The target is NAD kinase (nadK) from Syntrophomonas wolfei subsp. wolfei.

Target sequence: MKIILVNNRFKENTEKKAQEIAGQLSALNVEVIIDNGLDEPYAGTVDFIMVLGGDGTMLRAARRYGQRAIPVLGVNMGTVGFLSNIEINELAEYLPLILREEYSLEARMMLEVAVFQQQSLLTRVFCLNELLLRSNSPRMLSFALEISGQKLEPYRGDGLIVSTTTGSTAYSLSAGGPIADPQLDAFIVTPVASHIINKRPLVVSPEREISLHLLEEREAIIGIDGQIKMDFGAENRVLIKRAPHPLLMVNLKAKPFFTSIDRSLQRQ

Starting antibody Fv, with heavy and light chains each numbered sequentially: VH: QVQLVESGGGVVQPGRSLRLSCTASGFTFSNYGVHWVRQAPGKGLEWVAAISYEGSNKYYAESVKGRFTISRDNSKNILFLQMDSLRLEDTAVYYCAKDHLWFGKSSYGMDVWGQGTLVTFSS VL: DIQMTQSPSSVSASVGDRVTITCRASQGISSWLAWYQQKPGKAPKLLIYAARSLQSGVPSRFSGSGSGSDFTLTISSLQPEDFATYYCQQANSYPLTFGGGTKVEHK

Folding the sequences together gives this model.
Amino acid sequence: MKIILVNNRFKENTEKKAQEIAGQLSALNVEVIIDNGLDEPYAGTVDFIMVLGGDGTMLRAARRYGQRAIPVLGVNMGTVGFLSNIEINELAEYLPLILREEYSLEARMMLEVAVFQQQSLLTRVFCLNELLLRSNSPRMLSFALEISGQKLEPYRGDGLIVSTTTGSTAYSLSAGGPIADPQLDAFIVTPVASHIINKRPLVVSPEREISLHLLEEREAIIGIDGQIKMDFGAENRVLIKRAPHPLLMVNLKAKPFFTSIDRSLQRQ
Amino acid sequence: QVQLVESGGGVVQPGRSLRLSCTASGFTFSNYGVHWVRQAPGKGLEWVAAISYEGSNKYYAESVKGRFTISRDNSKNILFLQMDSLRLEDTAVYYCAKDHLWFGKSSYGMDVWGQGTLVTFSS
Amino acid sequence: DIQMTQSPSSVSASVGDRVTITCRASQGISSWLAWYQQKPGKAPKLLIYAARSLQSGVPSRFSGSGSGSDFTLTISSLQPEDFATYYCQQANSYPLTFGGGTKVEHK
Repeated sequence: MKIILVNNRFKENTEKKAQEIAGQLSALNVEVIIDNGLDEPYAGTVDFIMVLGGDGTMLRAARRYGQRAIPVLGVNMGTVGFLSNIEINELAEYLPLILREEYSLEARMMLEVAVFQQQSLLTRVFCLNELLLRSNSPRMLSFALEISGQKLEPYRGDGLIVSTTTGSTAYSLSAGGPIADPQLDAFIVTPVASHIINKRPLVVSPEREISLHLLEEREAIIGIDGQIKMDFGAENRVLIKRAPHPLLMVNLKAKPFFTSIDRSLQRQ
Repeated sequence: QVQLVESGGGVVQPGRSLRLSCTASGFTFSNYGVHWVRQAPGKGLEWVAAISYEGSNKYYAESVKGRFTISRDNSKNILFLQMDSLRLEDTAVYYCAKDHLWFGKSSYGMDVWGQGTLVTFSS
Repeated sequence: DIQMTQSPSSVSASVGDRVTITCRASQGISSWLAWYQQKPGKAPKLLIYAARSLQSGVPSRFSGSGSGSDFTLTISSLQPEDFATYYCQQANSYPLTFGGGTKVEHK
């Protein structure tokens, strides 16, 4: 059995704990690859991914490995978020179940984001939470949104968020979007400081294609999961679809989403 | 540098067929929706047909639906209009035009136009 | 089909005049309106798209306004090269439709 341990390279206690866990797994004849974010993603075949840290570390793991259909377990190392399943002090208790593959999987929709510059594909990324389009100056944006070729009235304001249901508790929520059940597949389209009164958040079928482009020359930014940032201007366009594969999240311990909402949001 | 050139216009008899072509250069043709627009002598502009950048969506004015067929060959950078069952009211200069928006499946305006090709009828 | 009604059908004006052309849609088209200029024997030229967005290379004396059903093209100070016919065009939904045109001619 081969496992990837994903940790955060900027937190020394997570690195020490990852080495400790790797030693325990090696003693059980488990091959361990550590991904601390410094190297390219491991390209070889693996059976399982263990994420040591909070939601941010999970977002990076999802972007790196989410399209490979590998089970991913979130292990909380301090602050409880939305994406961890067990606590670090429970890992020894659940390790036998992990090794015997005695767990359920929960599918979480991801976004496929293609960004173009002057008609050429600049990058293609997959993300778990959201794409953010926002102004990078004091001036508001004027931009077009298409949903499966259907144009809405132009947006005017600070920007727009296109999120998954998993991302509904992230930036989309702060911008006035709804909290969504992460078991649903949908896009949530949330305006940011809209000047247009009738622009409300939209919940959109995951089968739709979404595109964005500026109607006037302005300095803007595309943000991905709050962790990747790129310049965006009048010569750029973004296309968003449901990613081919969902993130497969491991469920070892029941985590009731609805009864934990207030506690999880207070930690944000 | 960005150019559209129509061809295939001429004098025809009513009820016959004619095929117009539009050759594109100086831009990536396959990134854009394209249109046919016509203008009868001394009259205003009339939109005729459009096709999406990948060729999957086709749209027609009611006056030509069932008689005209729009198509494109992205490997050769050519737009076509097959005009069947021609009528006297189809007399016009026919323009091809590029939509402003790359990779769009809807129209944002037509920013580059050809010079036009004339379709008329013999008596 | 969405009908586009332009007025006036013609305008007599002098160089330096402010010229205003209106366009009305038979139903709401949001801001999805384009304006074109056409000179005799020439293809149309795009001036404005999305009601108010100025096309690259178009002089700033041209401006567009309006949303919903009522739209205006304004030439703030008419120049000799602006004598032409102007068309509006809705781009809200297929089939696309043009207005009847407004001829701006020398007084």

Every structure and outcome here comes from prediction, and none has been measured.

## Step 1: Heavy 108 and light 53

What does heavy Tyr108Trp + light Ser53Thr do to the starting design?

Prediction: Nothing changes, and both designs score equally poorly. The edits enlarge an aromatic ring in CDR-H3 and add a methyl group in CDR-L2, but neither antibody is placed reliably on the target. The starting design remains the template, the best design so far, on which the next edits are made.

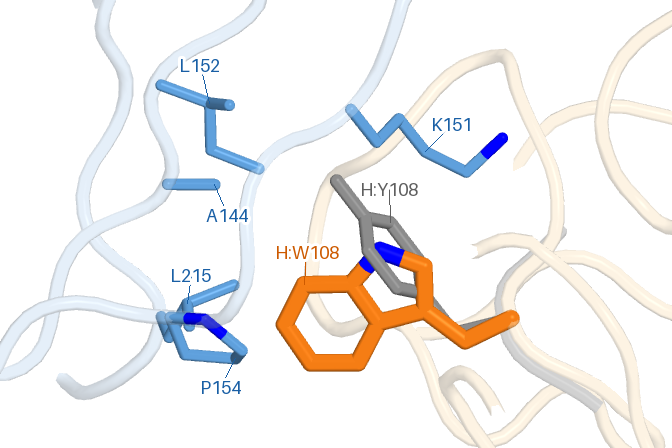
Heavy Tyr108Trp is shown with the old binder laid onto the new pose, the old side chain in gray, the new in orange, and target Ala144, Lys151, Leu152, Pro154 and Leu215 in blue. Dashes in these pictures mark polar contacts in a single prediction; only those that persist from model to model count as bonds in the text.

## Step 2: Heavy 105 and light 28

How does heavy Lys105Arg + light Gly28Ser fare?

Prediction: It scores just as poorly as the template. Arginine keeps the positive charge in CDR-H3, and serine adds a small polar side chain to CDR-L1. There is still no dependable pose from which to read contacts, and both edits are dropped.

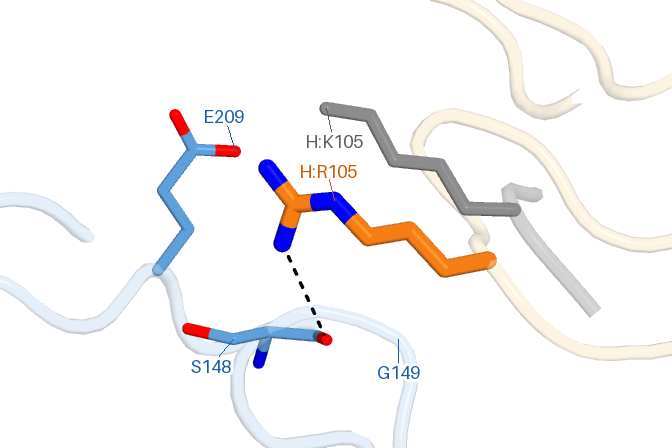
Heavy Lys105Arg is shown with target Ser148, Gly149 and Glu209.

## Step 3: Heavy 104

What follows from heavy Gly104Ser alone?

Prediction: Computed binding goes up sharply. The antibody now takes a defined position, with heavy Ser104 in CDR-H3 hydrogen bonding to Glu146 on a target strand. A hydroxyl is a good donor for a carboxylate, and glycine has no side chain to offer. Serine is also less flexible, so it may steady the loop. This design becomes the template.

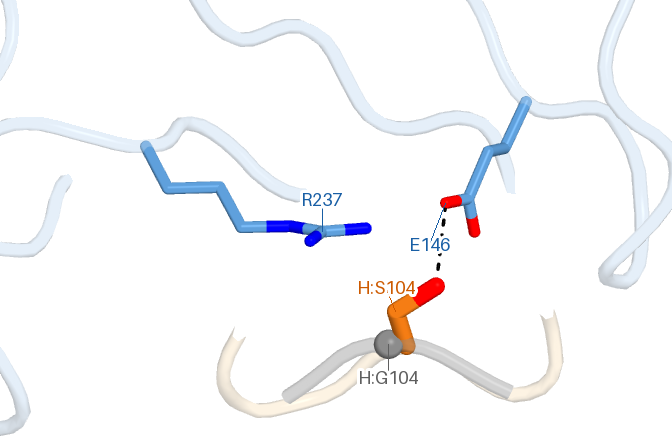
Heavy Gly104Ser is shown with target Glu146 and Arg237.

## Step 4: Heavy 104, 105 and 107

What is the effect of heavy Ser104Gly + Lys105Arg + Ser107Asn?

Prediction: The result is a large predicted loss. In the template, heavy Ser104 bonds to target Glu146, heavy Lys105 grazes target Glu146 and Gly149, and the backbone of heavy Ser107 bonds to target Lys151. The variant has no reliable placement. Step 3 makes the return to glycine the likeliest cause, though the other edits may contribute. The template stays.

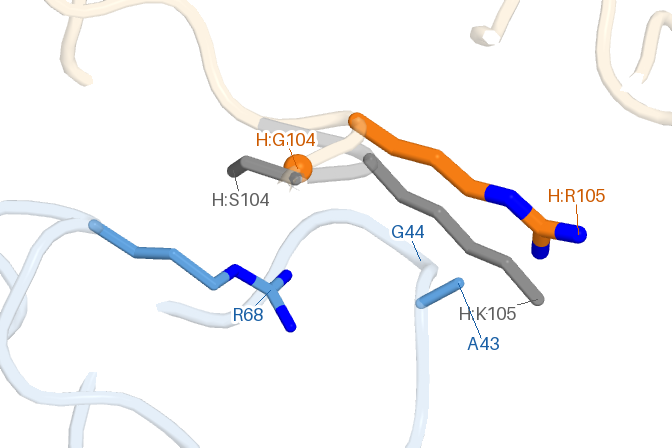
Heavy Lys105Arg + Ser104Gly is shown with target Ala43, Gly44 and Arg68, the old binder laid onto the new pose.

## Step 5: Heavy 28, 104 and 105

Where does heavy Thr28Tyr + Ser104Gly + Lys105Arg land?

Prediction: It scores far below the template. Heavy Thr28 in CDR-H1 has no lasting target contact to lose, and the variant's pose is too uncertain to show whether tyrosine finds one. The hydroxyl that bonds to target Glu146 is again removed, which probably matters most. None of these edits is kept.

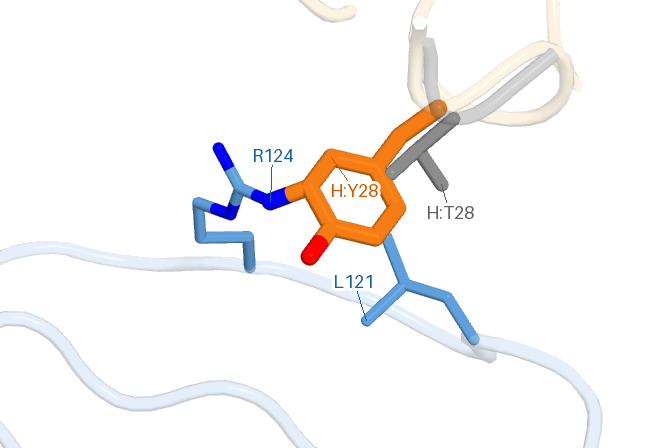
Heavy Thr28Tyr is shown with target Leu121 and Arg124, the old binder laid onto the new pose.

## Step 6: Heavy 31, 104 and 105

What happens with heavy Asn31His + Ser104Gly + Lys105Arg?

Prediction: The predicted effect is strongly negative. Heavy Asn31 rests against target Gln119 in the template, while the variant cannot be placed with confidence. Histidine cannot be judged separately, since every design with heavy Gly104 so far lacks a settled pose, whatever accompanies it. The template is unchanged.

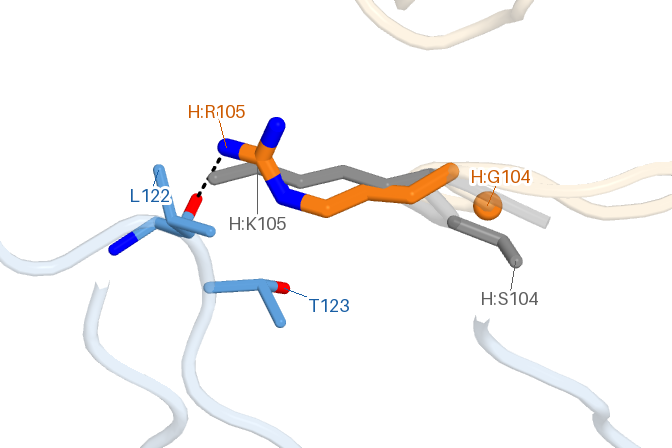
Heavy Lys105Arg + Ser104Gly is shown with target Leu122 and Thr123, the old binder laid onto the new pose.

## Step 7: Heavy 32, 34, 55, 105 and light 53

How does heavy Tyr32Phe + Val34Met + Gly55Ala + Lys105Arg + light Ser53Thr compare with the template?

Prediction: Together they bring a predicted gain. Where heavy Lys105 only brushes the target, Arg105 forms a salt bridge with target Glu209, plausibly helped by its long reach and broad charged group. Heavy Phe32 lacks tyrosine's hydroxyl and trades a hydrogen bond to target Gln119 for packing against it. Light Thr53 keeps a hydroxyl and preserves serine's bond to the backbone of target Leu215. Heavy positions 34 and 55 make no stable contact before or after.

The salt bridge is an appealing explanation, but no edit is tested alone. All five enter the new template.

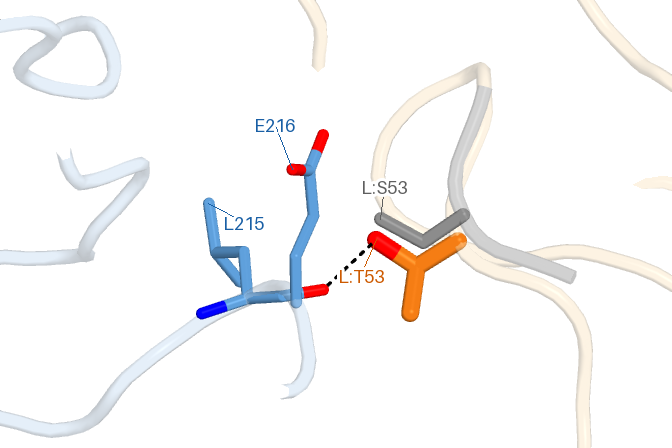
Light Ser53Thr is shown with target Leu215 and Glu216.

## Step 8: Heavy 55 and 105

What comes of heavy Ala55Gly + Arg105His?

Prediction: Computed binding goes down. The salt bridge disappears, and heavy His105 only skims target Glu146, Gly149 and Glu209. Histidine is shorter than arginine and mostly uncharged, so it seems a poorer partner for these acidic surroundings. Heavy position 55 has no lasting contact in either form, although an indirect effect is possible. The template stands.

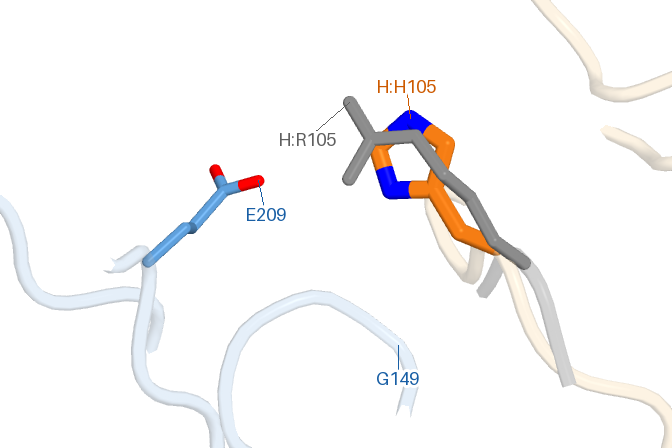
Heavy Arg105His is shown with target Gly149 and Glu209.

## Step 9: Heavy 101

What does heavy Leu101Ile do on its own?

Prediction: It scores below the template. Heavy Leu101 in CDR-H3 lies against target His213 and Arg237, whereas isoleucine, which branches closer to the backbone, keeps only His213. New packing appears elsewhere, with heavy Asn31, Trp102 and Tyr108 meeting target Gln119, Asn236 and Ala144 respectively. In this setting those contacts may not make up for the one lost, and the edit is set aside.

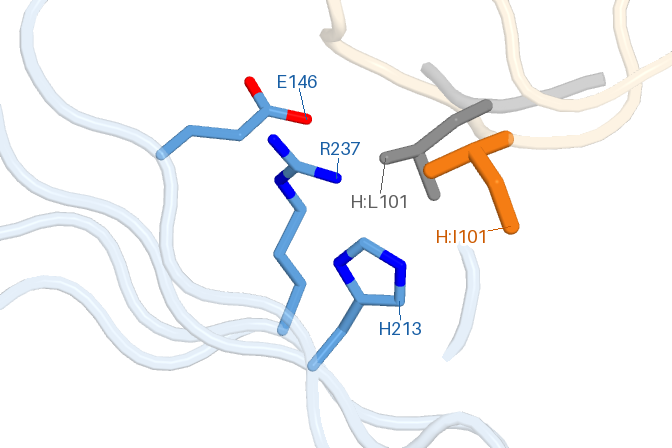
Heavy Leu101Ile is shown with target Glu146, His213 and Arg237.

## Step 10: Heavy 55, 101 and light 93

What is the outcome of heavy Ala55Gly + Leu101Ile + light Ser93Asp?

Prediction: The predicted effect is about neutral. Heavy Ile101 makes only glancing contact with target His213 and Arg237, where leucine packs against both. Heavy Trp102 gains contact with target Phe116 but loses its hydrogen bond to the backbone of target Gln118, and heavy Tyr108 meets target Ala144. Heavy 55 and light 93 do not engage the target in either design, and the contacts do not clearly explain why this combination fares better than isoleucine alone. The template is retained.

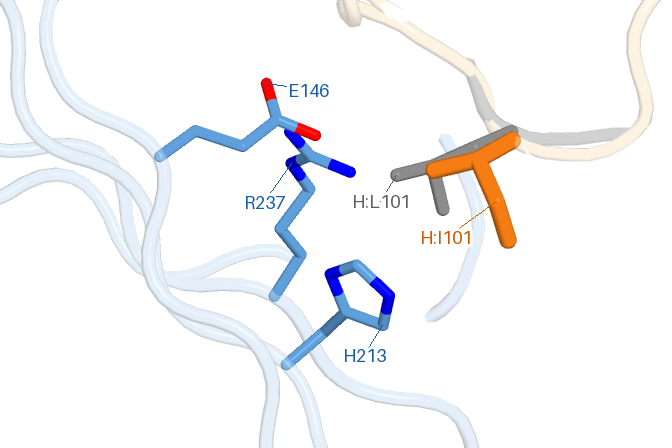
Heavy Leu101Ile appears alongside target Glu146, His213 and Arg237.

## Step 11: Heavy 55, 101 and light 30

How does heavy Ala55Gly + Leu101Ile + light Ser30Arg turn out?

Prediction: It scores above the template. Light Ser30 in CDR-L1 sits against target Glu153. Arginine keeps that contact and also donates a hydrogen bond to the backbone of target Lys151. Heavy Ile101 holds target His213 but gives up Arg237, and heavy 55 still makes no stable contact.

CDR-H3 adjusts as well. Heavy Trp102 leaves target Gln118 for Phe116, heavy Ser106 moves its hydrogen bond from target Lys151 to the backbone of Gly149, and heavy Tyr108 picks up target Ala144.

Step 10 has the same heavy edits without a gain, which points to light Arg30, although light 93 also differs. A long, positive side chain plausibly suits a loop offering both a backbone carbonyl and a glutamate. All three edits pass into the template.

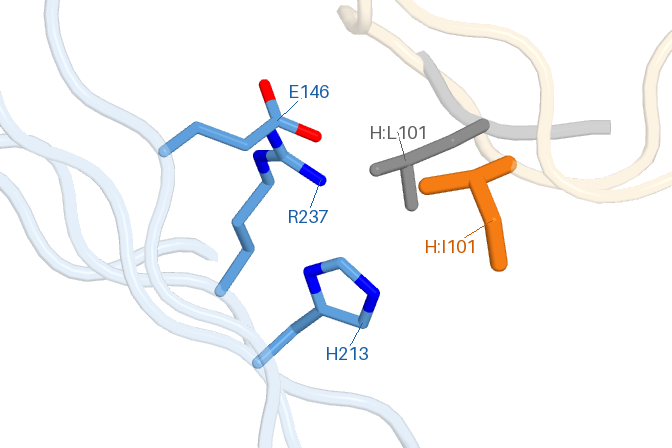
Target Glu146, His213 and Arg237 are drawn with heavy Leu101Ile.

## Step 12: Heavy 101, 108 and light 30

What results from heavy Ile101Leu + Tyr108Trp + light Arg30Ser?

Prediction: Computed binding goes down steeply. Heavy Trp108 covers the same target residues as tyrosine (Ala144, Glu146, Lys151 and His213) but loses the hydrogen bond to Glu146. Light Ser30 bonds to target Glu153 and no longer reaches the Lys151 backbone, while heavy Leu101 leans on target Arg237 in place of His213.

Hydrogen bonds also vanish between heavy Asn31 and target Gln119, heavy Ser106 and target Gly149, and the light Ser31 backbone and target Glu153. Some new packing and a regained salt bridge from heavy Arg105 to target Glu209 do not compensate. Losing the tyrosine hydroxyl and light Arg30 may both matter, but their shares cannot be separated. The edits are discarded.

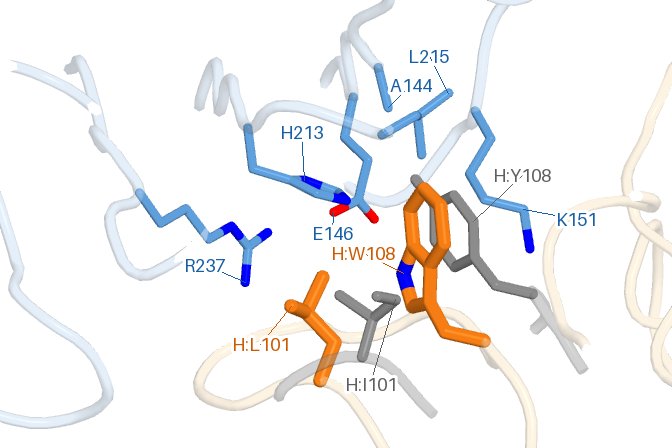
Heavy Tyr108Trp + Ile101Leu is shown with target Ala144, Glu146, Lys151, His213, Leu215 and Arg237.

## Step 13: Heavy 54, 58 and light 93

What do the charge changes heavy Glu54Arg + Lys58Glu + light Ser93Asp bring?

Prediction: Computed binding stays about level. None of these CDR-H2 and CDR-L3 positions contacts the target consistently, which probably explains why even reversed charges matter little. Elsewhere, heavy Trp102 meets target Gln118, heavy Arg105 bonds to the backbone of target Ser148 and touches Gly149, and heavy Ile101 loses target His213. The template stays as it is.

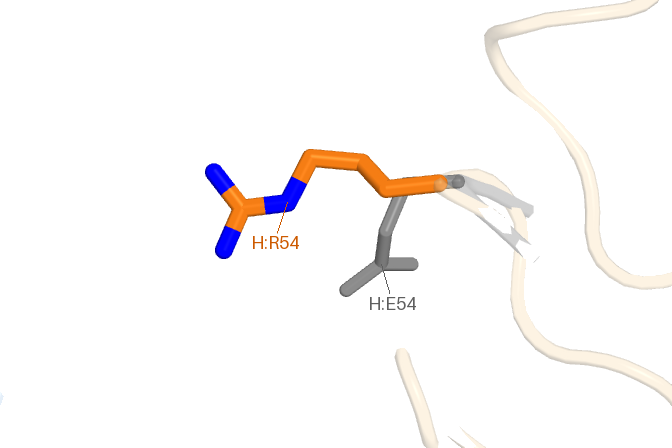
Heavy Glu54Arg is shown with no target residue near enough to draw.

## Step 14: Heavy 101, light 28 and 30

How does the design respond to heavy Ile101Leu + light Gly28Arg + light Arg30Ser?

Prediction: There is a large predicted loss. In the template, heavy Ile101 touches target His213, light Arg30 engages target Lys151 and Glu153, and light Gly28 has no regular partner. The variant has no trustworthy pose. Arginine at light 28 apparently cannot stand in for arginine at 30, and replacing glycine might distort the loop. Since heavy Leu101 and light Ser30 support a pose in earlier templates, their return seems an incomplete explanation. Nothing is carried forward.

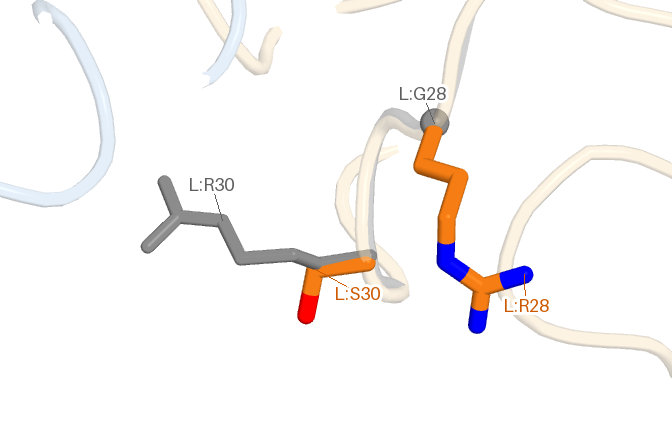
Light Arg30Ser + Gly28Arg is shown with the old binder laid onto the new pose and no target residue near enough to draw.

## Step 15: Heavy 103

What is the effect of heavy Phe103Trp?

Prediction: It scores about the same as the template. Both rings lie against target Phe116, and the backbone hydrogen bond to target Arg237 persists. Tryptophan also reaches target Gln119, but heavy Phe32 loses that residue and heavy Asn31 goes from bonding with it to simple packing. Heavy Tyr108 gains target Leu215, while light Arg30 comes near the like charge of target Lys151. These shifts appear to cancel, and phenylalanine stays.

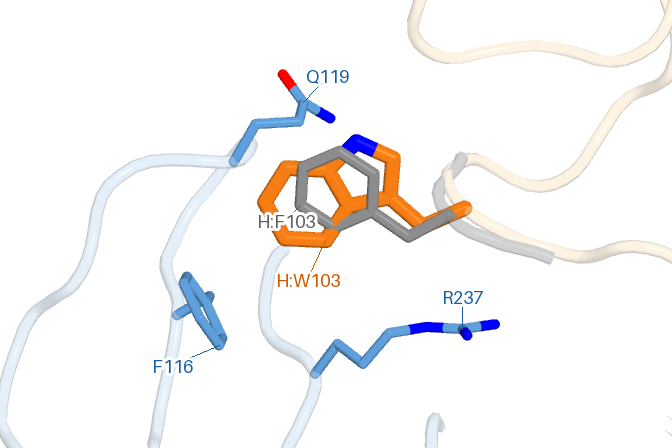
Heavy Phe103Trp is shown with target Phe116, Gln119 and Arg237.

## What this target wants

The best design is the template from step 11, which carries heavy Tyr32Phe + Val34Met + Leu101Ile + Gly104Ser + Lys105Arg and light Ser30Arg + Ser53Thr. It scores far above the start, and its interface is predicted with moderate confidence.

Final sequence: VH: QVQLVESGGGVVQPGRSLRLSCTASGFTFSNFGMHWVRQAPGKGLEWVAAISYEGSNKYYAESVKGRFTISRDNSKNILFLQMDSLRLEDTAVYYCAKDHIWFSRSSYGMDVWGQGTLVTFSS VL: DIQMTQSPSSVSASVGDRVTITCRASQGIRSWLAWYQQKPGKAPKLLIYAARTLQSGVPSRFSGSGSGSDFTLTISSLQPEDFATYYCQQANSYPLTFGGGTKVEHK

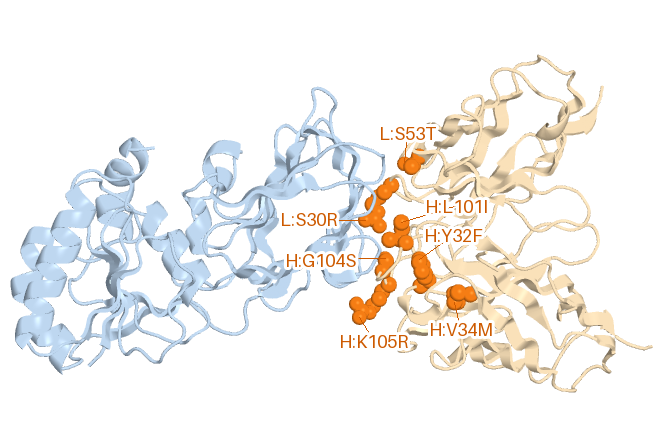
The final complex shows the target in pale blue, the binder in pale orange, and side chains that differ from the start as orange spheres.

The predictions favor an interface led by CDR-H3, with hydroxyl side chains bonding to target Glu146. Heavy Ser104 has the clearest support, and heavy Tyr108 combines its hydrogen bond with broad ring packing. Aromatic residues at heavy 102 and 103 cover target Phe116 while their backbones bond to target Arg237, and either phenylalanine or tryptophan serves at 103. Heavy Ser106 and Ser107 hold the target loop at Gly149 and Lys151, and heavy Asn31 and Phe32 meet target Gln119.

On the light chain, the predictions favor a long hydrogen-bond donor, arginine, at position 30. It joins light Ser31, Trp32 and the Ala91 backbone along target Lys151 to Pro154.

Other preferences depend on context. Heavy 101 takes a branched hydrophobic residue, but isoleucine alone is a predicted loss. Arginine looks preferable to histidine at heavy 105, although its salt bridge is absent from the final interface.

The predictions argue most strongly against glycine at heavy 104, and against removing light Arg30 in combinations that add heavy Trp108 or light Arg28. They show little to gain from the charge changes at heavy 54, heavy 58 and light 93.